# Side-chain substitutions in a minibinder against a helical ferredoxin domain

The target was an alpha-helical ferredoxin domain-containing protein from Desulfobacterales, and the binder had 64 residues in three helices and a C-terminal tail.

Target sequence: MKAVQSVDSKSIRKMLDQNKNTEFFLSVCVSCGMCADSCFLYVNNNKDPSYMPSYKAVHSLGRLYRKKGKVSLKELEDMKDLIWNKCVLCTRCYCPVGISIPSMIAQARSICRSQGICREYDQVEQPKQL

Starting binder: SEYEEVADIILGGIAAGDRETAHGAMLEFRRIIQENQDNDEAMEEIKKAMLKAKKKYHFKNPYQ

Predicted starting complex, target first:
Amino acid sequence: MKAVQSVDSKSIRKMLDQNKNTEFFLSVCVSCGMCADSCFLYVNNNKDPSYMPSYKAVHSLGRLYRKKGKVSLKELEDMKDLIWNKCVLCTRCYCPVGISIPSMIAQARSICRSQGICREYDQVEQPKQL
Amino acid sequence: SEYEEVADIILGGIAAGDRETAHGAMLEFRRIIQENQDNDEAMEEIKKAMLKAKKKYHFKNPYQ
């Protein structure tokens, strides 16, 4: 088993602070589900709630904001599925209030990478293969 | 305020199952956000308006 680095919560908090409008957009989501209607992965995976774009954002970047970066390595490992396996950053998810869920998923991926957490071990290199 | 009125229409529409009304108000809210995105005081006011509407219609903050 590959050794897992400790979480650097200060570094994560710094990354979160660099995108101050992200917390605003997480706060104005009204859980309407319209983003899911335009998500190919959601529609083609039996409308499993874990594929909903808003769900993925809330349970990845949203968790990081709520805990102010004070998350465990297990929490980062657990969000890998949402931000890599269940999202391909196609940018087609529609939000009428203008929330960019793909940007939030990309930010969550960057934070995970900063802590040594990324896609399957065969895909540790640059994220050019999905 | 205008922000509060639009937010109320959004959440009222969602609570009533009126997706068309909610969607229209959400587009208006998006325009309000875009017009004010460089004004920190306005953005805080816009956020507060949505949070107020969420309390009124008993919505929970989705990232809690």
């Amino acid at each position: 088993m590959k050794a897992v680095q400790s979480v650097d919560s200060k570094s994560i908090r710094k990354m979160l602070d660099q995108n101050k409008n992200t917390e605003f957009f997480l706060s104005v989501c009204v859980s309407c589900g319209m983003c899911a209607d335009s998500c190919f992965l959601y529609v083609n995976n039996n409308k499993d709630p874990s594929y909903m774009p808003s769900y993925k954002a809330v349970h990845s970047l949203g968790r990081l904001y709520r805990k102010k970066g004070k998350v465990s390595l297990k929490e980062l490992e657990d969000m890998k599925d949402l931000i890599w396996n269940k999202c391909v950053l196609c940018t087609r998810c529609y939000c009428p209030v203008g929330i960019s869920i793909p940007s939030m998923i990309a930010q969550a991926r960057s934070i995970c990478r900063s802590q040594g957490i990324c896609r399957e071990y065969d895909q540790v290199e640059q994220p050019k293969q999905l | 305020s205008e922000y509060e009125e639009v937010a109320d229409i959004i959440l009222g529409g969602i609570a009533a199952g009126d997706r068309e009304t909610a969607h229209g108000a959400m587009l208006e809210f998006r325009r309000i956000i875009q017009e004010n995105q460089d004004n920190d005081e306005a953005m805080e006011e816009i956020k507060k308006a949505m949070l107020k509407a969420k309390k009124k219609y008993h919505f929970k903050n989705p990232y809690q």

Every structure and binding outcome described here was computed rather than measured.

The binder's I10, L11 and I14 (helix 1), M26 (helix 2) and M50 (helix 3) surrounded target V30. Helix 2 also lay along target P96 and V97, its R19 forming a salt bridge with target D37. Helix 3 covered target F24, and the tail's Y63 reached target L26 and G62.

Each step altered the template, meaning the best design so far. Substituted positions always belong to the binder.

## Q37N and Y63F

The substitutions Q37N and Y63F brought a predicted decline in binding. Loop position 37 made no lasting contact either way. F63 still packed on target L26 but lost tyrosine's hydrogen bonds to target E23 and R66, suggesting that the ring alone was not enough.

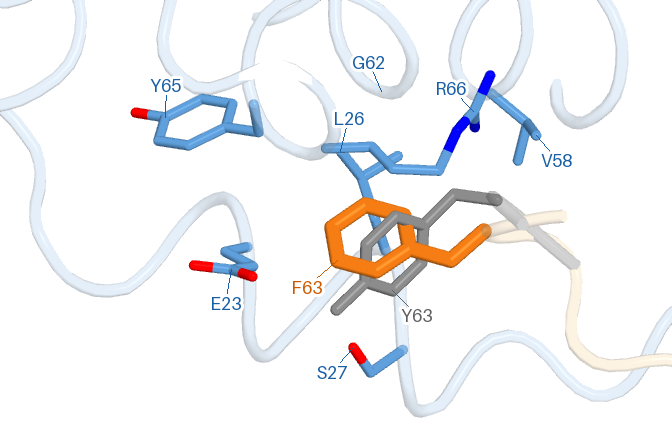
Y63F near target E23, L26, Y65 and R66, with the old side chain gray, the new one orange and target residues blue. Throughout, dashed lines are the polar contacts of just the one model drawn; the discussion ignores those that don't recur across predictions.

## L27A and Y63R

Modelled with the target, the L27A/Y63R variant seemed a much weaker binder. Alanine in helix 2 hardly reached target P96, where leucine had packed, and arginine kept almost none of the tyrosine's contacts. Binder D40 also lost its salt bridge to target K20.

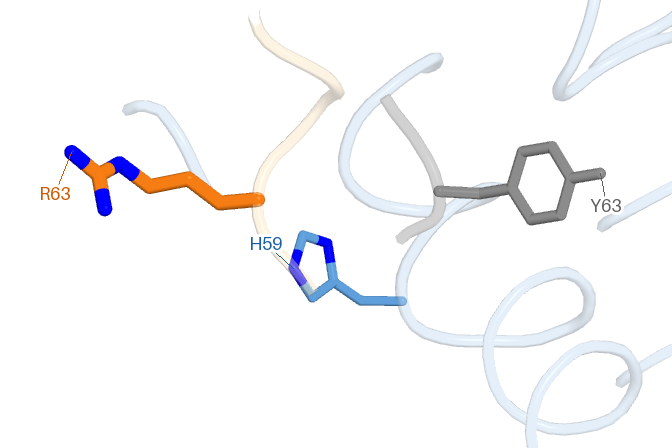
Y63R near target H59, with the old binder laid onto the new pose.

## R30L and K47F

The R30L/K47F variant was predicted to bind far more weakly than the template. R30 had lain against target P96, V97 and G98, and K47 had paired with target E23. Both long, charged side chains became hydrophobic, but no reliable pose emerged to show which change mattered.

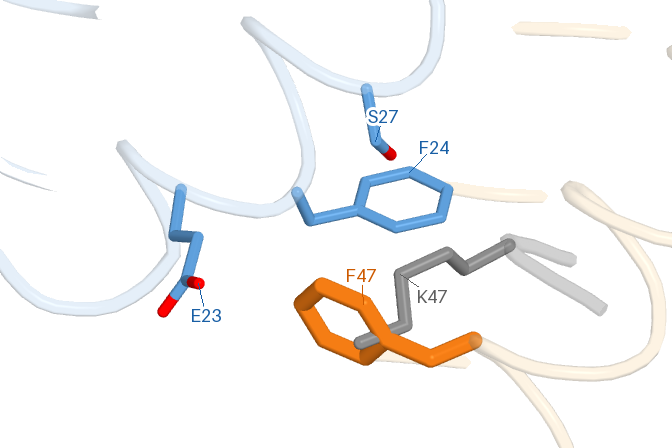
K47F beside target E23, F24 and S27.

## R30H and K54Y

After R30H and K54Y, predicted affinity was about the same. Histidine kept target V97 and G98 but lost P96. In helix 3, tyrosine retained one of lysine's two hydrogen bonds to the target backbone and added packing on target C29 and V30. Gains and losses may have cancelled, and the template stood.

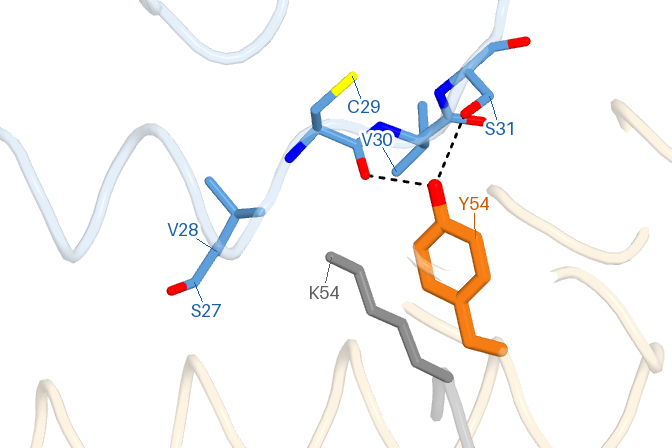
K54Y beside target residues S27 to S31.

## Q37E, I46L, F59I and K60E

Combining Q37E, I46L, F59I and K60E improved predicted binding, and all four were carried forward. L46 packed on target F24 as isoleucine had, while the three loop residues only grazed the target. Elsewhere, binder I14, K54 and P62 gained packing on target C32, V30 and V58 respectively, although K47 lost its salt bridge. The benefit may have been an indirect adjustment of fit.

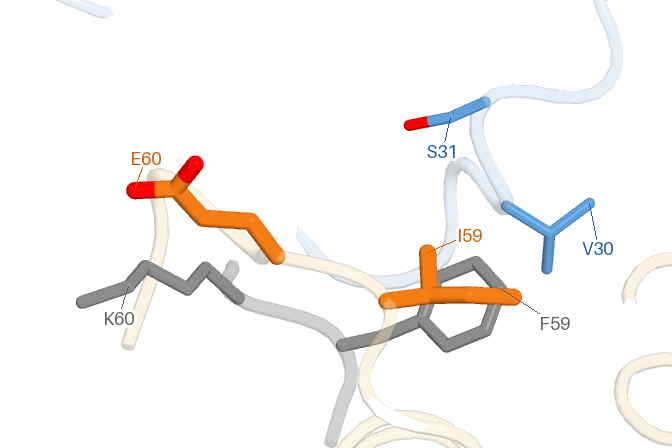
F59I and K60E near target V30 and S31.

## L11E, R19S, L51F and Y63Q

In the modelled complex, the L11E/R19S/L51F/Y63Q variant appeared weaker than the new template. E11 still packed on target V30, and position 51 lost only a marginal contact. Serine, however, was too short to replace R19's salt bridge to target D37 and hydrogen bond to target C32. Glutamine kept none of Y63's packing. These two losses seemed the likeliest causes.

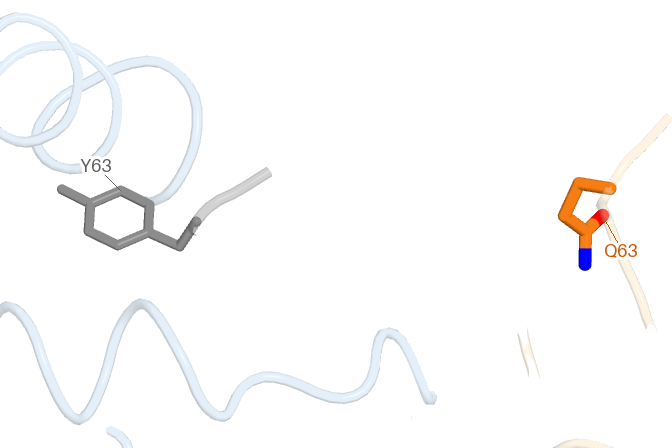
Y63Q, with the old binder laid onto the new pose and no target residue close enough to draw.

## L46I and I59M

The L46I/I59M variant was predicted to bind much like the template, which was retained. Either isomer at position 46 packed on target F24, and methionine gave up only faint contacts with target V30 and S31. This suggested that I46L alone did not explain the earlier gain.

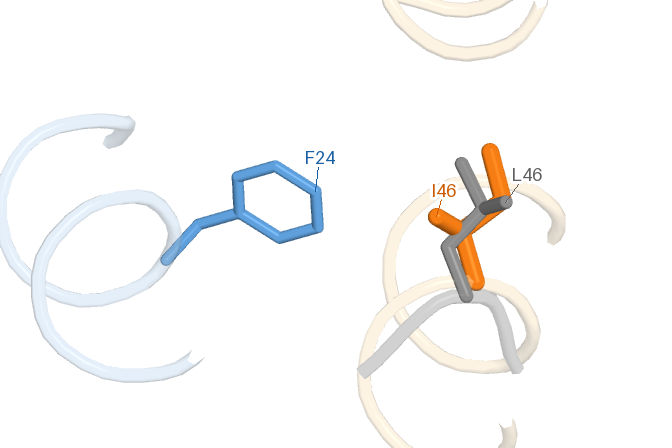
L46I against target F24.

## L27I and F29S

With L27I and F29S, predicted affinity fell sharply. I27 lost its contact with target P96, and the small, polar serine could not replace phenylalanine against target V28 and V97. Helix 2 thus shed hydrophobic packing at two points.

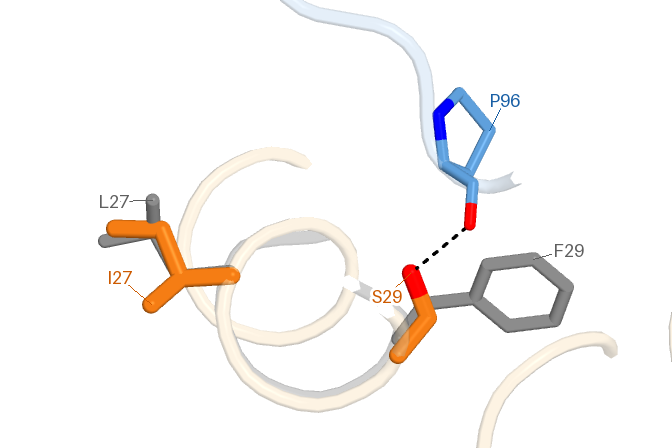
F29S and L27I near target P96, with the old binder laid onto the new pose.

## R19K, F29K, R30Q and Y63H

Introducing R19K, F29K, R30Q and Y63H caused a large predicted decline. All four original residues had touched the target, and F29K put a charge where a ring had met two target valines. The variant had no dependable pose, so the individual effects remained unknown.

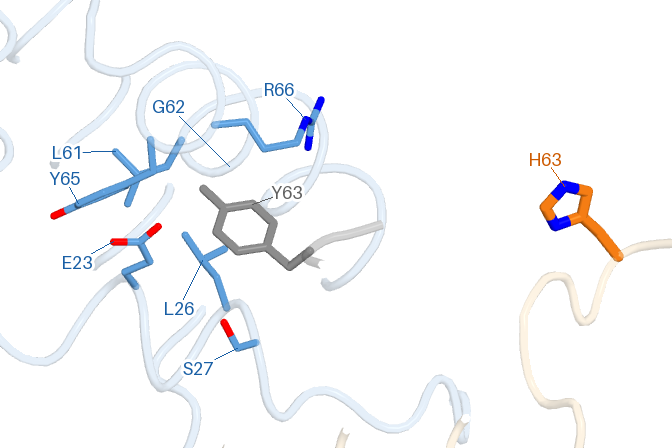
Y63H near target E23, L26, Y65 and R66, with the variant laid onto the earlier design's pose.

## I14A, F29Y, I33L and M50I

The I14A/F29Y/I33L/M50I variant was modelled as a far weaker binder. The original residues, spread over all three helices, had covered a largely nonpolar surface that included target F24, V28, V30 and V97. Reshaping them together may have spoiled the fit, though the pose was too uncertain to tell.

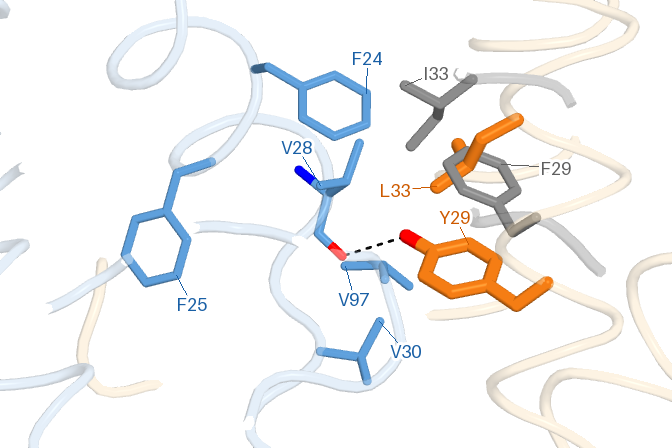
F29Y and I33L near target F24, F25, V28, V30 and V97.

## I10L, K47I, M50L and E60T

The I10L/K47I/M50L/E60T variant fell far below the template in predicted binding. Positions 10, 47 and 60 kept their contacts, but L50 reached only target V28, where methionine had also reached V30. Binder F29 lost its packing and R19 its hydrogen bond, hinting that the new branched side chains had shifted helix 2.

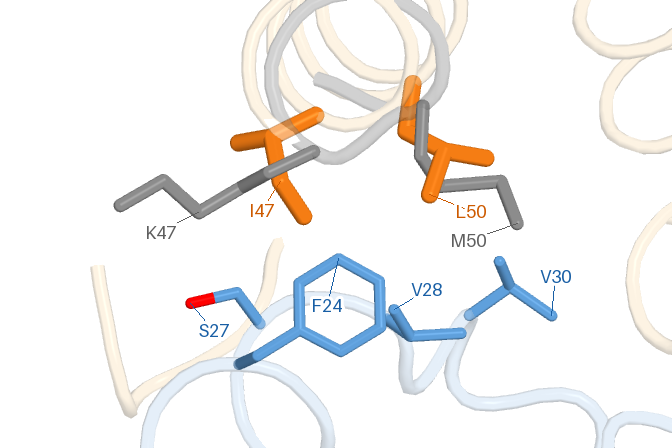
K47I and M50L beside target F24, S27, V28 and V30.

## L11K, I14V, L46V and I59V

After L11K, I14V, L46V and I59V, predicted affinity was lower. Lysine kept its packing on target V30 and added a hydrogen bond to that residue's backbone, and V46 still met target F24. The shorter V14 lost target V30, as did binder K54, and V59 lost touch altogether. Thinner cover over that valine may have outweighed the new bond.

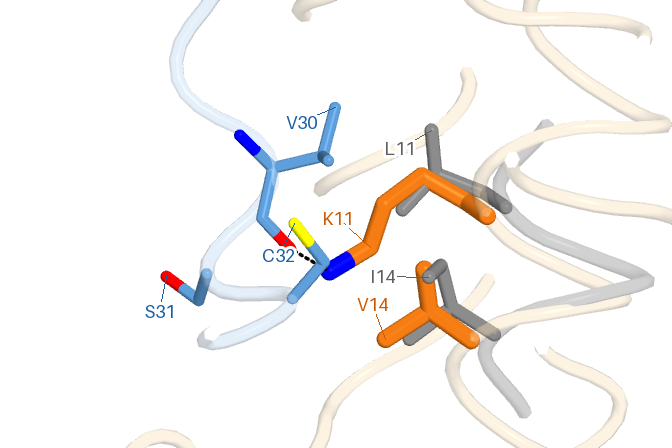
I14V and L11K beside target V30, S31 and C32.

## L11P, I33H, K47H and P62I

The substitutions L11P, I33H, K47H and P62I reduced predicted binding. Both histidines preserved the earlier packing, H47 added a hydrogen bond to target S27, and I62 gained target C29. Proline, which tends to distort helices, lost target V30, while binder M26 came away from target V30 and C32. The added contacts apparently did not compensate.

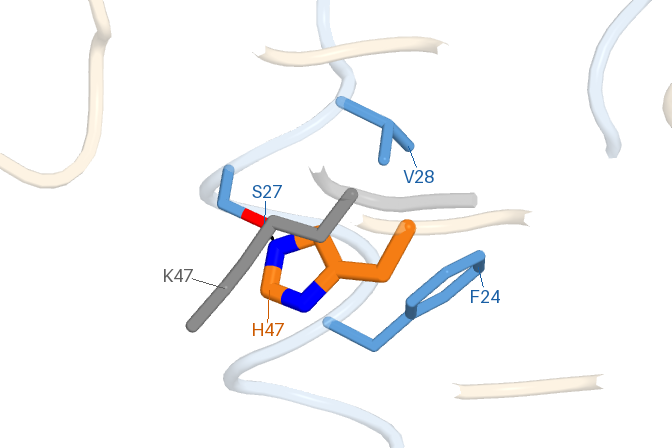
K47H beside target F24, S27 and V28.

## M50F and L51I

In complex with the target, the M50F/L51I variant was predicted to be much weaker. Position 51 had scarcely been involved, and F50 touched the same target V28 and V30 as methionine. Yet binder M26 lost target C32, and K54 lost target V30. The rigid ring may have crowded a space that suited a flexible chain.

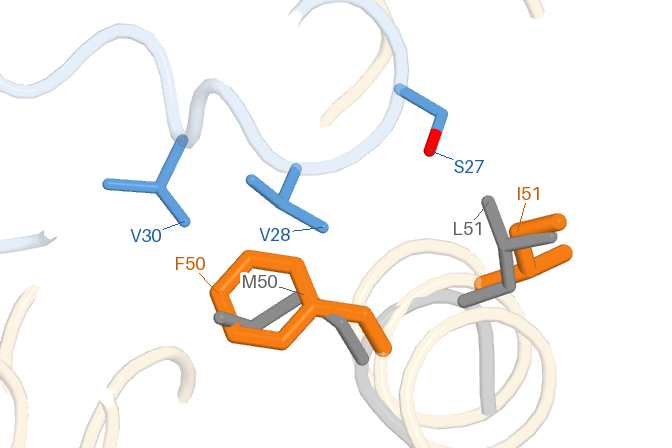
M50F and L51I near target S27, V28 and V30.

## F29E and K47V

The F29E/K47V variant was a far weaker binder than the template in the prediction. Valine kept lysine's packing on target F24 and S27. Glutamate lost target V28 and set a carboxylate against target V97, probably a costly place for a charge. The neighbouring binder residues L27 and I33 lost packing too.

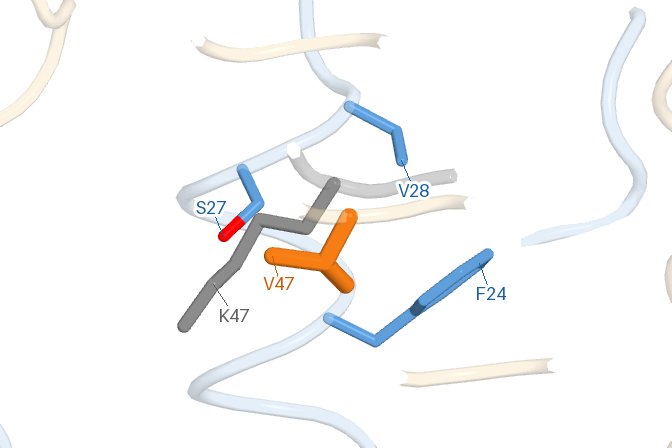
K47V beside target F24, S27 and V28.

## L11V, L27I, M43W and P62N

Following L11V, L27I, M43W and P62N, predicted affinity was essentially unchanged, and the template stayed. Tryptophan in helix 3 spread from target F24 onto N21 and F25, perhaps offsetting reduced contact at binder positions 11, 26 and 62. I27 packed on target P96 this time, pointing to F29S as the likelier source of harm in the L27I/F29S pair.

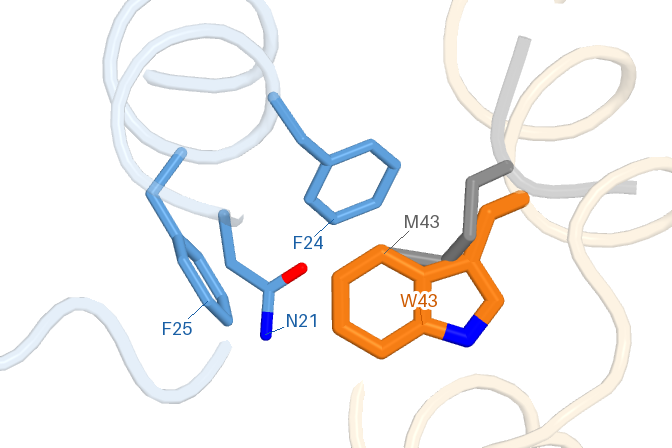
M43W against target N21, F24 and F25.

## L11A and M50Y

Pairing L11A with M50Y produced a steep predicted decline. Alanine no longer reached target V30. Tyrosine kept methionine's contacts and hydrogen-bonded to the backbone of target V28, but binder M26 and F29 lost packing. As with M50F, an aromatic ring here seemed to displace its neighbours.

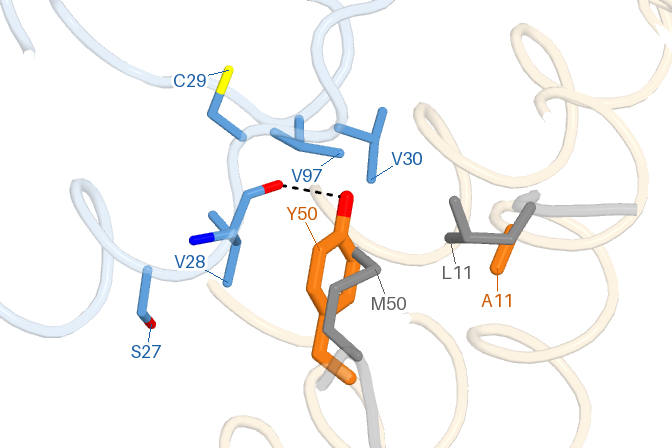
M50Y and L11A near target residues S27 to V30 and V97.

## K54M and H58G

The K54M/H58G variant was modelled as a stronger binder and became the template. Methionine gave up lysine's hydrogen bonds to the backbone of target S27 and C29 but kept its packing on target V30, where an uncharged chain may fit better. Position 58 made no lasting contact, although glycine could have let the tail settle: binder P62 regained target C29, and Y63 its backbone hydrogen bond to target R66. Neither substitution was tested alone.

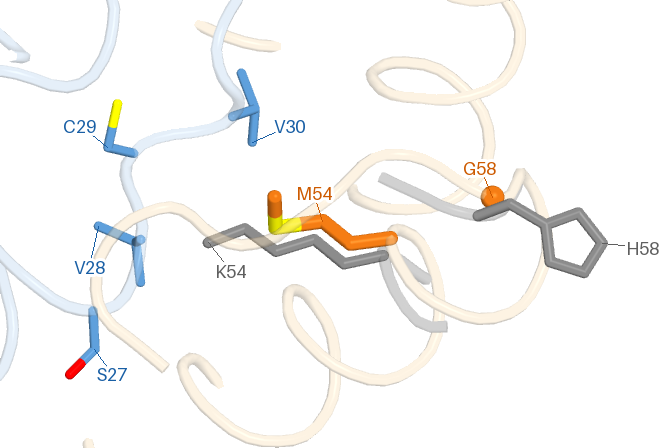
K54M and H58G near target residues S27 to V30.

## The resulting design

The best design carried Q37E, I46L, K54M, H58G, F59I and K60E. It was predicted to bind far better than the starting design, with a confidently modelled interface in which binder E37 and E60 made backbone hydrogen bonds to target N21 and S31.

Final binder: SEYEEVADIILGGIAAGDRETAHGAMLEFRRIIQENEDNDEAMEELKKAMLKAMKKYGIENPYQ

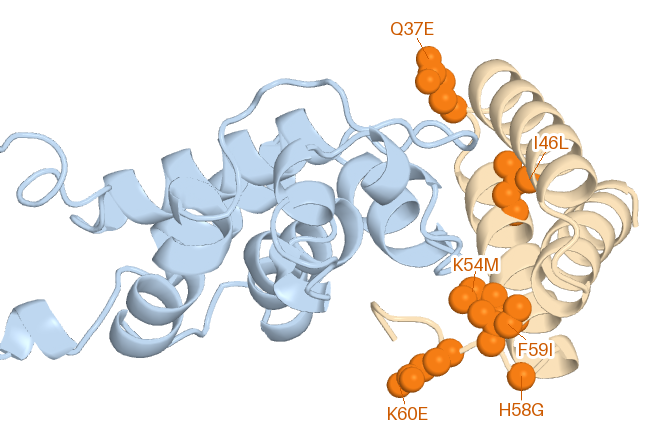
The final complex, with the target pale blue, the binder pale orange and the side chains changed from the start as orange spheres.

## What the target wants from a binder

The predictions favored a nonpolar collar around target V30, built from binder I10, L11, I14, M26, M50 and M54. They favored phenylalanine at binder position 29 against target V97, and hydrophobic residues at 33, 43 and 46 over target F24, where tryptophan at 43 and either leucine or isoleucine at 46 were tolerated.

Around this core, the favored designs kept binder R19 paired with target D37, H23 hydrogen-bonded to target Y94, and L27 and R30 on target P96. They also kept Y63, which offered both a ring and a hydroxyl near target E23. Binder K47's salt bridge and K54's hydrogen bonds appeared dispensable.

Because substitutions came in groups, the warnings are inferences. The predictions disfavored branched or aromatic replacements for binder M50, polar or charged residues at 29, shortening of I14 or R19, and every replacement tried for Y63.